Target, a heme NO-binding domain-containing protein from a Bdellovibrionales bacterium: MKGEIFNLFECFISESFGDETFESILDSAQPELSTQEPFIGPGTYPDQDFFSIVKAAINHTGLPLEKAAFLFGKYCFPHLGRKIPGYLNQFSHPKDFLLTLDKVIHVEVRKVFKNAEPPEFSYEDPGPNELIMIYRSKRKLYAFAEGLIQGVAEHFQTSITIQRTIIDMEEGQCIFHLKFGTSNEEDGV

Starting design, a 64-residue minibinder: NNFSKIERMAIVFRLQPYLMFDGPDELSFAVYAGDVDATARAMRKEGFSEDTVDVVRDWLKARQ

The two are predicted to dock like this:
Amino acid sequence: MKGEIFNLFECFISESFGDETFESILDSAQPELSTQEPFIGPGTYPDQDFFSIVKAAINHTGLPLEKAAFLFGKYCFPHLGRKIPGYLNQFSHPKDFLLTLDKVIHVEVRKVFKNAEPPEFSYEDPGPNELIMIYRSKRKLYAFAEGLIQGVAEHFQTSITIQRTIIDMEEGQCIFHLKFGTSNEEDGV
Amino acid sequence: NNFSKIERMAIVFRLQPYLMFDGPDELSFAVYAGDVDATARAMRKEGFSEDTVDVVRDWLKARQ
Repeated sequence: MKGEIFNLFECFISESFGDETFESILDSAQPELSTQEPFIGPGTYPDQDFFSIVKAAINHTGLPLEKAAFLFGKYCFPHLGRKIPGYLNQFSHPKDFLLTLDKVIHVEVRKVFKNAEPPEFSYEDPGPNELIMIYRSKRKLYAFAEGLIQGVAEHFQTSITIQRTIIDMEEGQCIFHLKFGTSNEEDGV
Repeated sequence: NNFSKIERMAIVFRLQPYLMFDGPDELSFAVYAGDVDATARAMRKEGFSEDTVDVVRDWLKARQ
């Protein structure tokens, strides 16, 4: 994992629980970590170092793993959006945004991930207020992906109800059934 | 390949998880430094098309 993920997780915990809480978490995880600090954004570090920090965070905060992953995903989404200013503003509804990502994924992501099945989405469109996403995650980070989707909902001020069904635990395949609500800005209708 | 304006933005957005989780160090450090030429070279080593390389180069230039 890149140091940027470690730094985002630090920011997430510090904003949620305070800087002192993150310092205590890091001290608790330190015996299991590389001795090298700080984590440099573009640098690569073992996934186990990240998971050791997350484990320590769960122990200090009392958040269940799935909840922590979900909240972290929700925290990360606006940071992704800020890397491409104005991109999200091209869309008026979260469904239109999500459908655009699939189109690009099919063209370019296959070229990069030659030797492993890439993260893939298949979409079914049963109606204007629904979307079915068939998703595979090699790290099985389903709650993080749900958090990212709720970050989308927050940006567009449109509620998204997510129902997750695991269809292949070994391959990390699941279905997200999304139901879109009305925009919060349309509360009078 | 001919990418629309929205498709160019979507390419950069979709590459962020790759760069944050699994991107090779040469590419990630070049992007972090904002080094347009080093990024293009690293992307070609990874097998990205010239159309995709041009999208990312333009994105880096716009951030400077």

The binder's first helix lies along a largely hydrophobic site, with its F13 among target F77, L80, I84, Y87, F97 and L101. The following loop and second helix meet target K2, R139 and the P42–T44 loop. All structures and outcomes here are computed by structure prediction, and none is measured.

## Mutant 1

Introducing I11→A, F21→W and D22→E sharply decreases predicted affinity. A11 trades target V104 for I105, and E22 keeps the salt bridge to target R139. W21 stays on target F144 but leaves M1, I5 and R139 for E4, L8, C76 and L80, and forms a backbone hydrogen bond with K2. The whole binder shifts, possibly to accommodate the larger ring, though no mutation can be singled out.

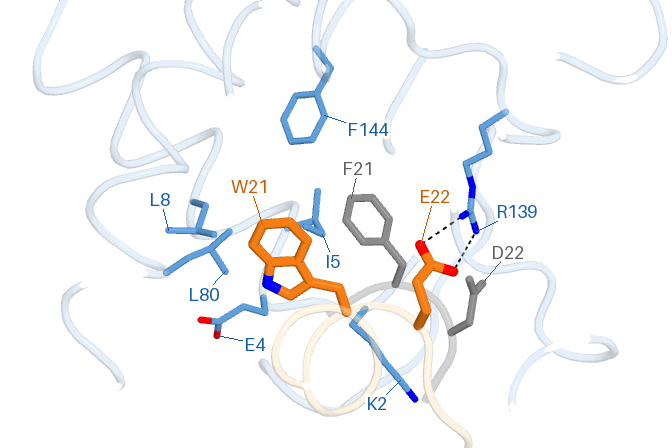
F21→W and D22→E near target K2, L80, R139 and F144, with old side chains gray, new ones orange and target residues blue. In every panel, a dashed line is a polar contact in that particular model; a bond that most other predictions lack is treated as absent in the text.

## Mutant 2

For A10→V, D22→H and F29→L, the predicted result is a large loss in binding relative to the running best. No reliable complex emerges to inspect. The original residues touch target Y87 and V104 (A10), pair with R139 (D22) and rest on P42 and G43 (F29), so separate parts of the interface change at once.

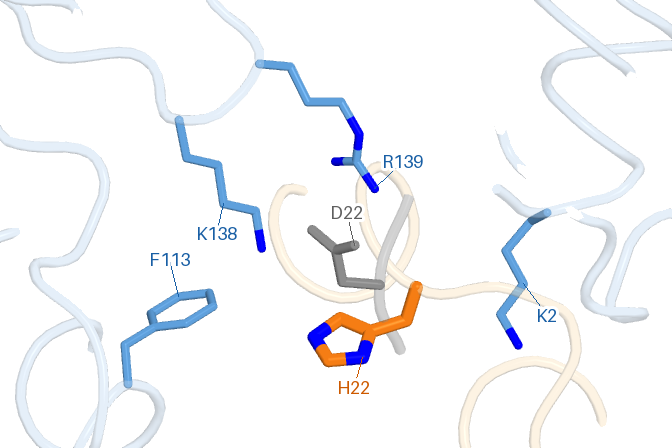
D22→H, overlaid on the earlier pose, near target K2, F113 and R139.

## Mutant 3

The I11→W, R14→Y and Y32→F mutant is predicted to reduce affinity. W11 adds target E108 to V104, and F32 stays on target P42. Y14 keeps target I105, reaches V109 and F113, and hydrogen-bonds to the P119 backbone. The added contacts do not explain the loss.

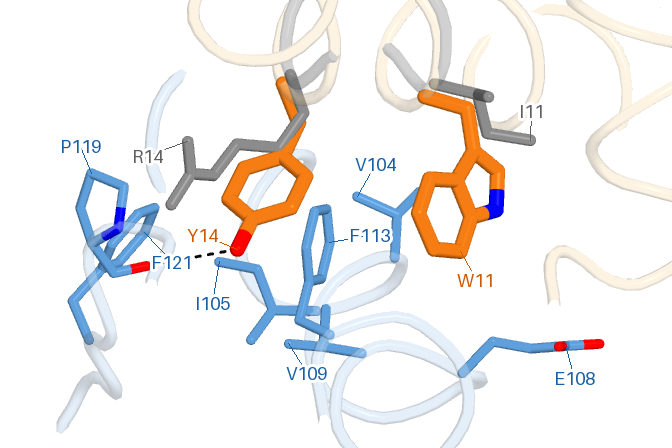
R14→Y and I11→W with target V104, I105, E108, F113 and P119.

## Mutant 4

In short, I11→P, D22→E and D25→S make predicted binding much worse. The model cannot place this binder with confidence. Proline may disrupt the first helix where I11 meets target V104, and serine lacks the charge D25 uses to pair with target K2. Either could contribute, as could the longer acid facing target R139.

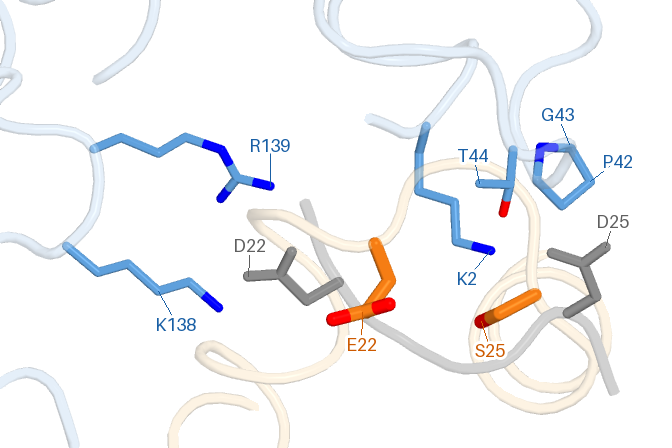
D22→E and D25→S, overlaid on the earlier pose, near target K2, T44 and R139.

## Mutant 5

Note on D22→Q: it weakens predicted affinity. The salt bridge to target R139 disappears, and Q22 finds no lasting partner. Binder M20 also slips off target I5 and L80. A neutral amide appears to be a poor substitute for a carboxylate opposite this arginine.

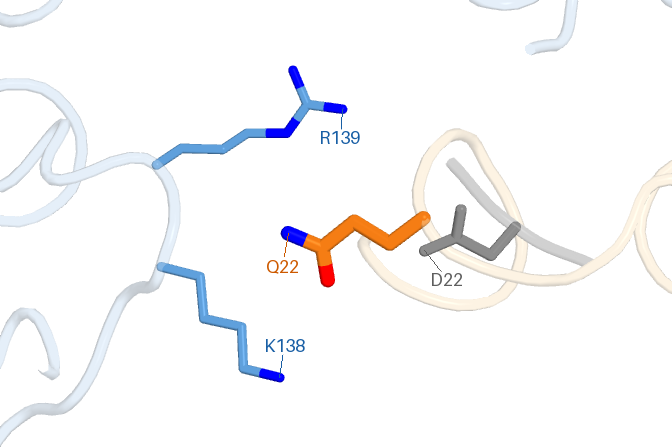
D22→Q beside target K138 and R139.

## Mutant 6

Introducing F29→I decreases predicted affinity. Phenylalanine covers target P42 and G43, whereas isoleucine reaches only P42, and binder S28 loses its hydrogen bond to target K2. A flat ring probably fits the exposed backbone of this loop better than a branched side chain.

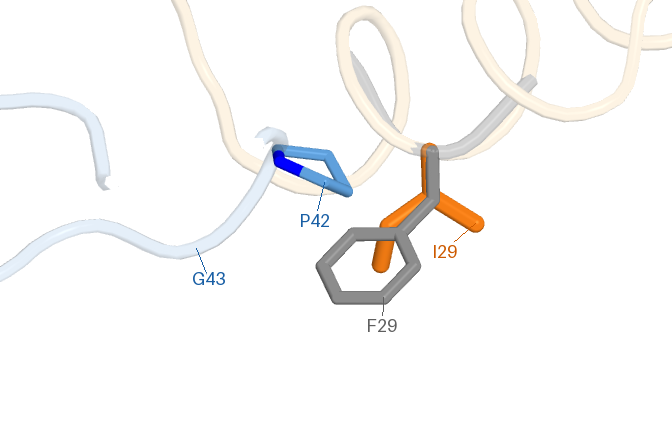
F29→I beside target P42 and G43.

## Mutant 7

For I11→T, the computed result is a loss in binding relative to the running best. Threonine still touches target V104, while binder M20 loses target L80. The smaller, more polar side chain likely makes a poorer hydrophobic partner for the valine.

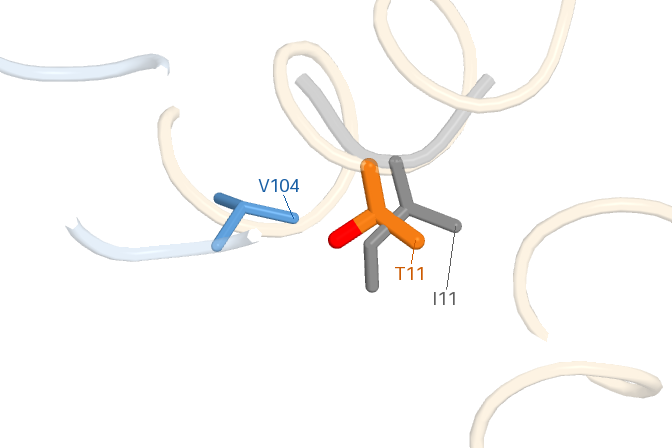
I11→T beside target V104.

## Mutant 8

F29→Y is predicted to be roughly affinity-neutral. Tyrosine covers target P42 and G43 just as phenylalanine does, consistent with the ring mattering and the hydroxyl adding little. The starting design remains the running best.

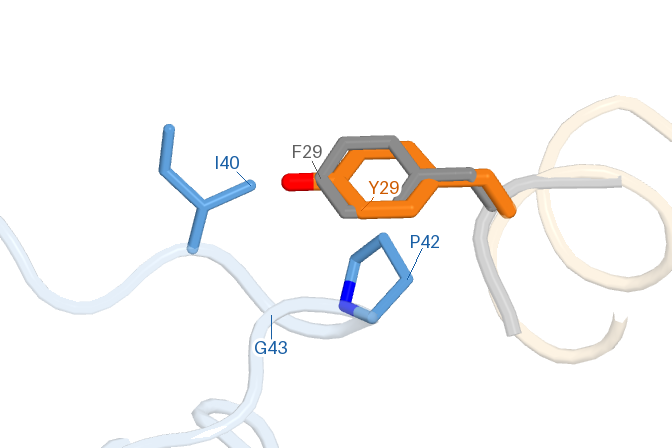
F29→Y with target I40, P42 and G43.

## Mutant 9

In a word, predicted binding with F29→V is worse. Like isoleucine, valine keeps target P42 but gives up G43, and the bond from binder S28 to target K2 goes again. A new hydrogen bond from binder Y32 to target E4 does not make up the difference.

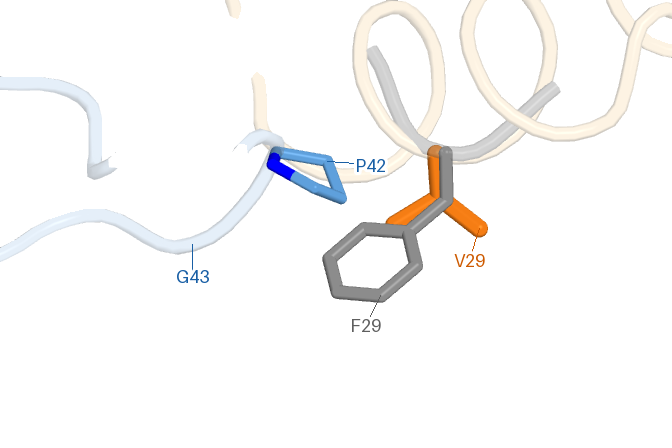
F29→V beside target P42 and G43.

## Mutant 10

Note on V12→W, M20→H and D25→Y: together they greatly weaken predicted affinity. No dependable binding mode is found. Tryptophan may crowd target I84, histidine brings polarity to methionine's place against target I5 and L80, and tyrosine cannot form D25's salt bridge to target K2. Their shares cannot be separated.

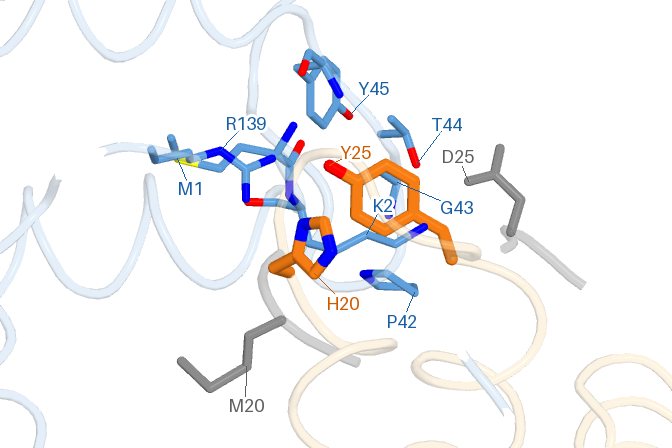
M20→H and D25→Y, overlaid on the earlier pose, near target M1, K2 and T44.

## Mutant 11

Introducing N1→H, L19→P and P24→E sharply decreases predicted affinity. The binder's placement becomes uncertain, although N1 has no steady contact to lose and L19 and P24 only graze target K2. The cause may be structural: proline enters the first helix and leaves the loop after it.

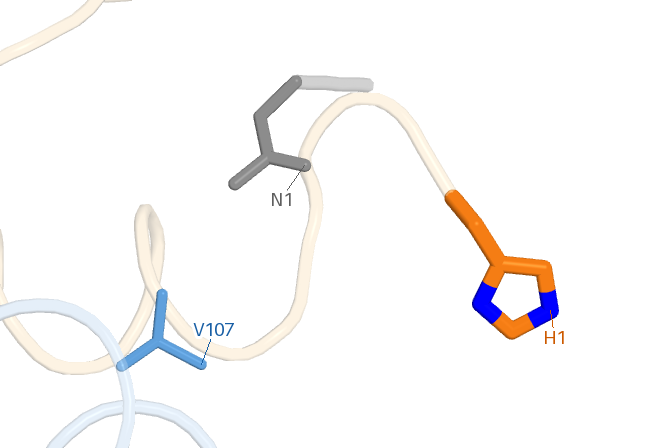
N1→H, overlaid on the earlier pose, near target V107.

## Mutant 12

For F13→W, the predicted result is a loss in binding relative to the running best. Tryptophan retains target F77, L80, I84, Y87, F97 and L101, and adds G81. The pocket may already be well filled by phenylalanine, leaving the larger indole a strained fit.

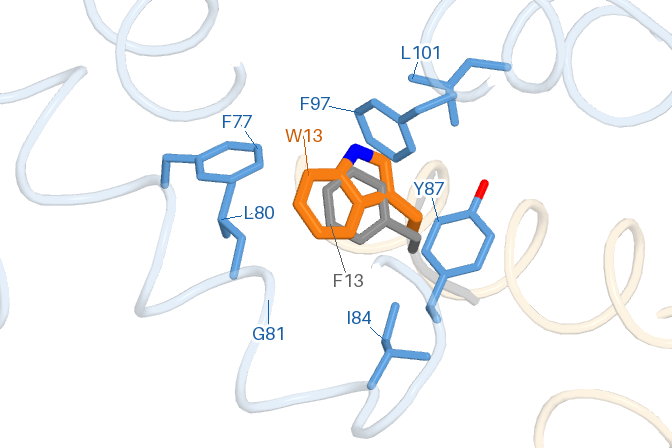
F13→W among target F77, L80, G81, I84, Y87, F97 and L101.

## Mutant 13

Y32→D is predicted to enhance affinity, and it becomes the running best. Aspartate touches target P42, as tyrosine does. Binder F29 now also reaches target I40, while binder A10 loses target V104. Removing bulk may let F29 settle against the loop, but the contacts offer only a partial explanation.

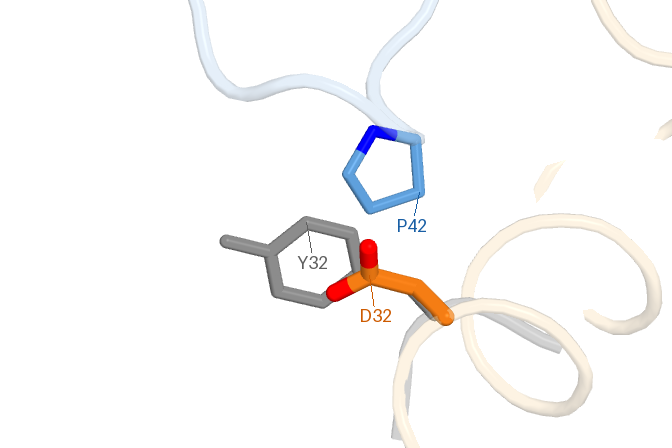
Y32→D beside target P42.

## Mutant 14

In short, M20→F on the D32 background makes predicted binding much worse. Position 20 loses target I5 and L80 and its backbone hydrogen bond with K2, touching only E4 and K83. Binder F21 loses target M1, and binder F29 loses target I40. Flexible methionine seems to fit a space that the rigid ring cannot.

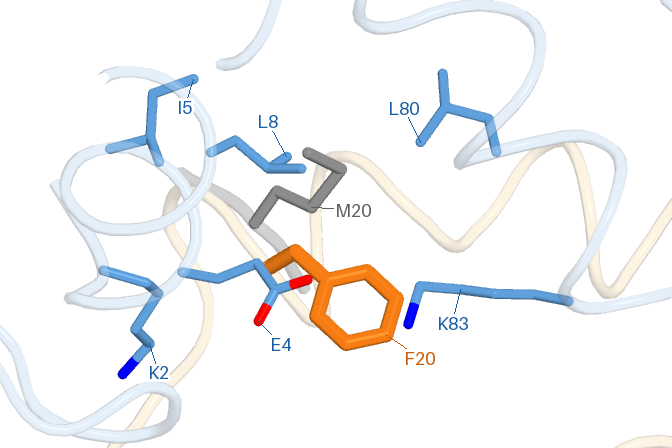
M20→F with target K2, E4, I5, L80 and K83.

## Mutant 15

Note on F13→I, F29→L and F48→Y: they greatly weaken predicted affinity. No trustworthy complex is modelled. Rings are removed from both the target's hydrophobic pocket and its P42 loop, plausibly at a cost, while the residue against target V112 gains a hydroxyl. None of these mutations is isolated.

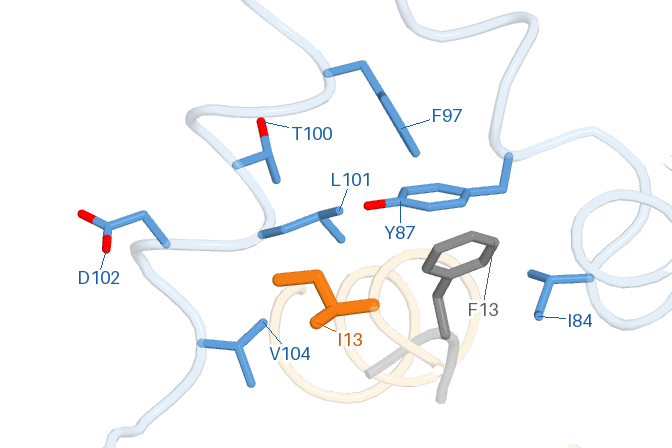
F13→I, overlaid on the earlier pose, near target I84, Y87, F97 and L101.

## Mutant 16

Introducing M9→F decreases predicted affinity. Both side chains lie against target I84 and Y87, so the ring gains no new partner. Neighbouring binder A10 trades target Y87 for V104, and other small shifts go both ways, leaving the cause unclear.

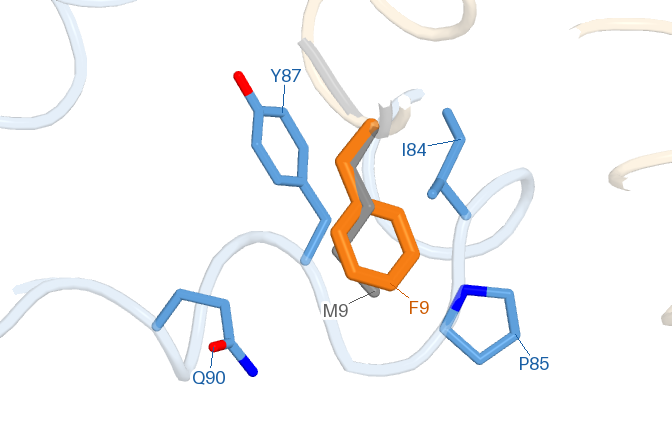
M9→F with target I84, P85, Y87 and Q90.

## Mutant 17

For P17→F, F48→Y and W59→Y, the predicted result is a gain in binding over the running best, and all are carried forward. P17 has no steady contact, whereas F17 reaches target L80, P119 and L148. Position 48 moves from target V112 to K111, and Y59 preserves the hydrogen bond to the target K83 backbone.

Filling hydrophobic space while removing a helix proline is an attractive explanation, but P17→F is not tested alone. The gain comes even though binder M20 loses its backbone bond with target K2.

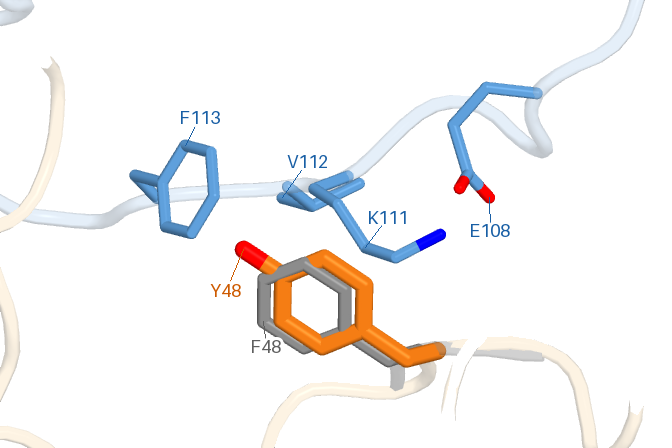
F48→Y with target E108, K111, V112 and F113.

## Mutant 18

The E7→Q, M9→Q and G47→S mutant is predicted to enhance affinity, and it becomes the running best. Q9 keeps target I84 and Y87 and adds a hydrogen bond to Q90. S47 hydrogen-bonds to target K114, where glycine only brushes K111. Q7, like E7, makes little contact. The new polar bonds at the rim may account for the gain, though the credit belongs to the set.

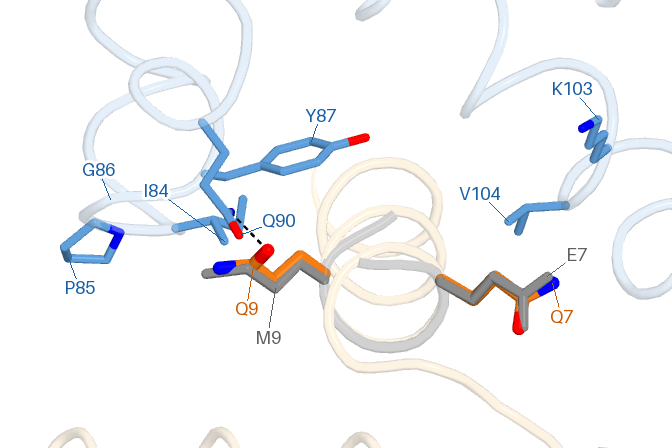
M9→Q and E7→Q with target I84, Y87, Q90, K103 and V104.

## The final design

Mutant 18 is the best overall, with a confidently modelled interface and predicted binding far better than the start. It carries E7→Q, M9→Q, P17→F, Y32→D, G47→S, F48→Y and W59→Y.

Final sequence: NNFSKIQRQAIVFRLQFYLMFDGPDELSFAVDAGDVDATARAMRKESYSEDTVDVVRDYLKARQ

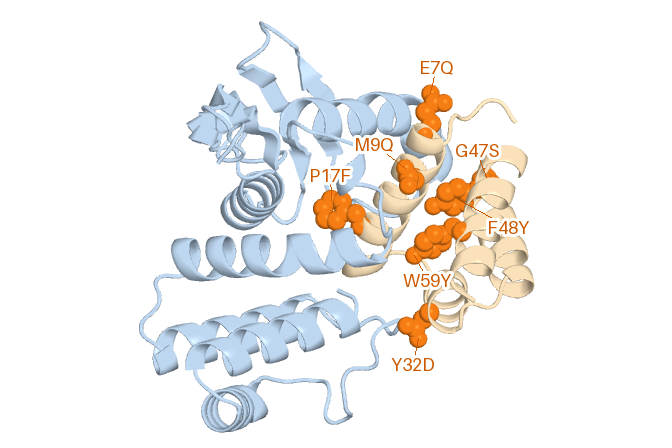
The final complex, with the target pale blue, the binder pale orange and side chains that differ from the start as orange spheres.

## What this target wants

The predictions favor a hydrophobic face on the binder's first helix, with side chains sized to their spaces. Phenylalanine at 13 suits the pocket lined by target F77, L80, I84, Y87, F97 and L101. Isoleucine at 11 suits target V104, and flexible methionine at 20 suits target I5 and L80. The best design also places F17 against target L80, P119 and L148, and retains F21 against target I5 and F144.

Beyond that helix, they favor an acid at 22 opposite target R139, phenylalanine or tyrosine at 29 over target P42 and G43, and aspartate over tyrosine at 32. Binder D25 pairing with target K2, Q9 bonding to target Q90 and S47 bonding to target K114 belong to the best design, though none is tested alone.

The predictions disfavor tryptophan at 13, phenylalanine at 9 or 20, threonine at 11, glutamine at 22, and isoleucine or valine at 29. New prolines in the first helix are also suspect, on evidence from combined mutations only.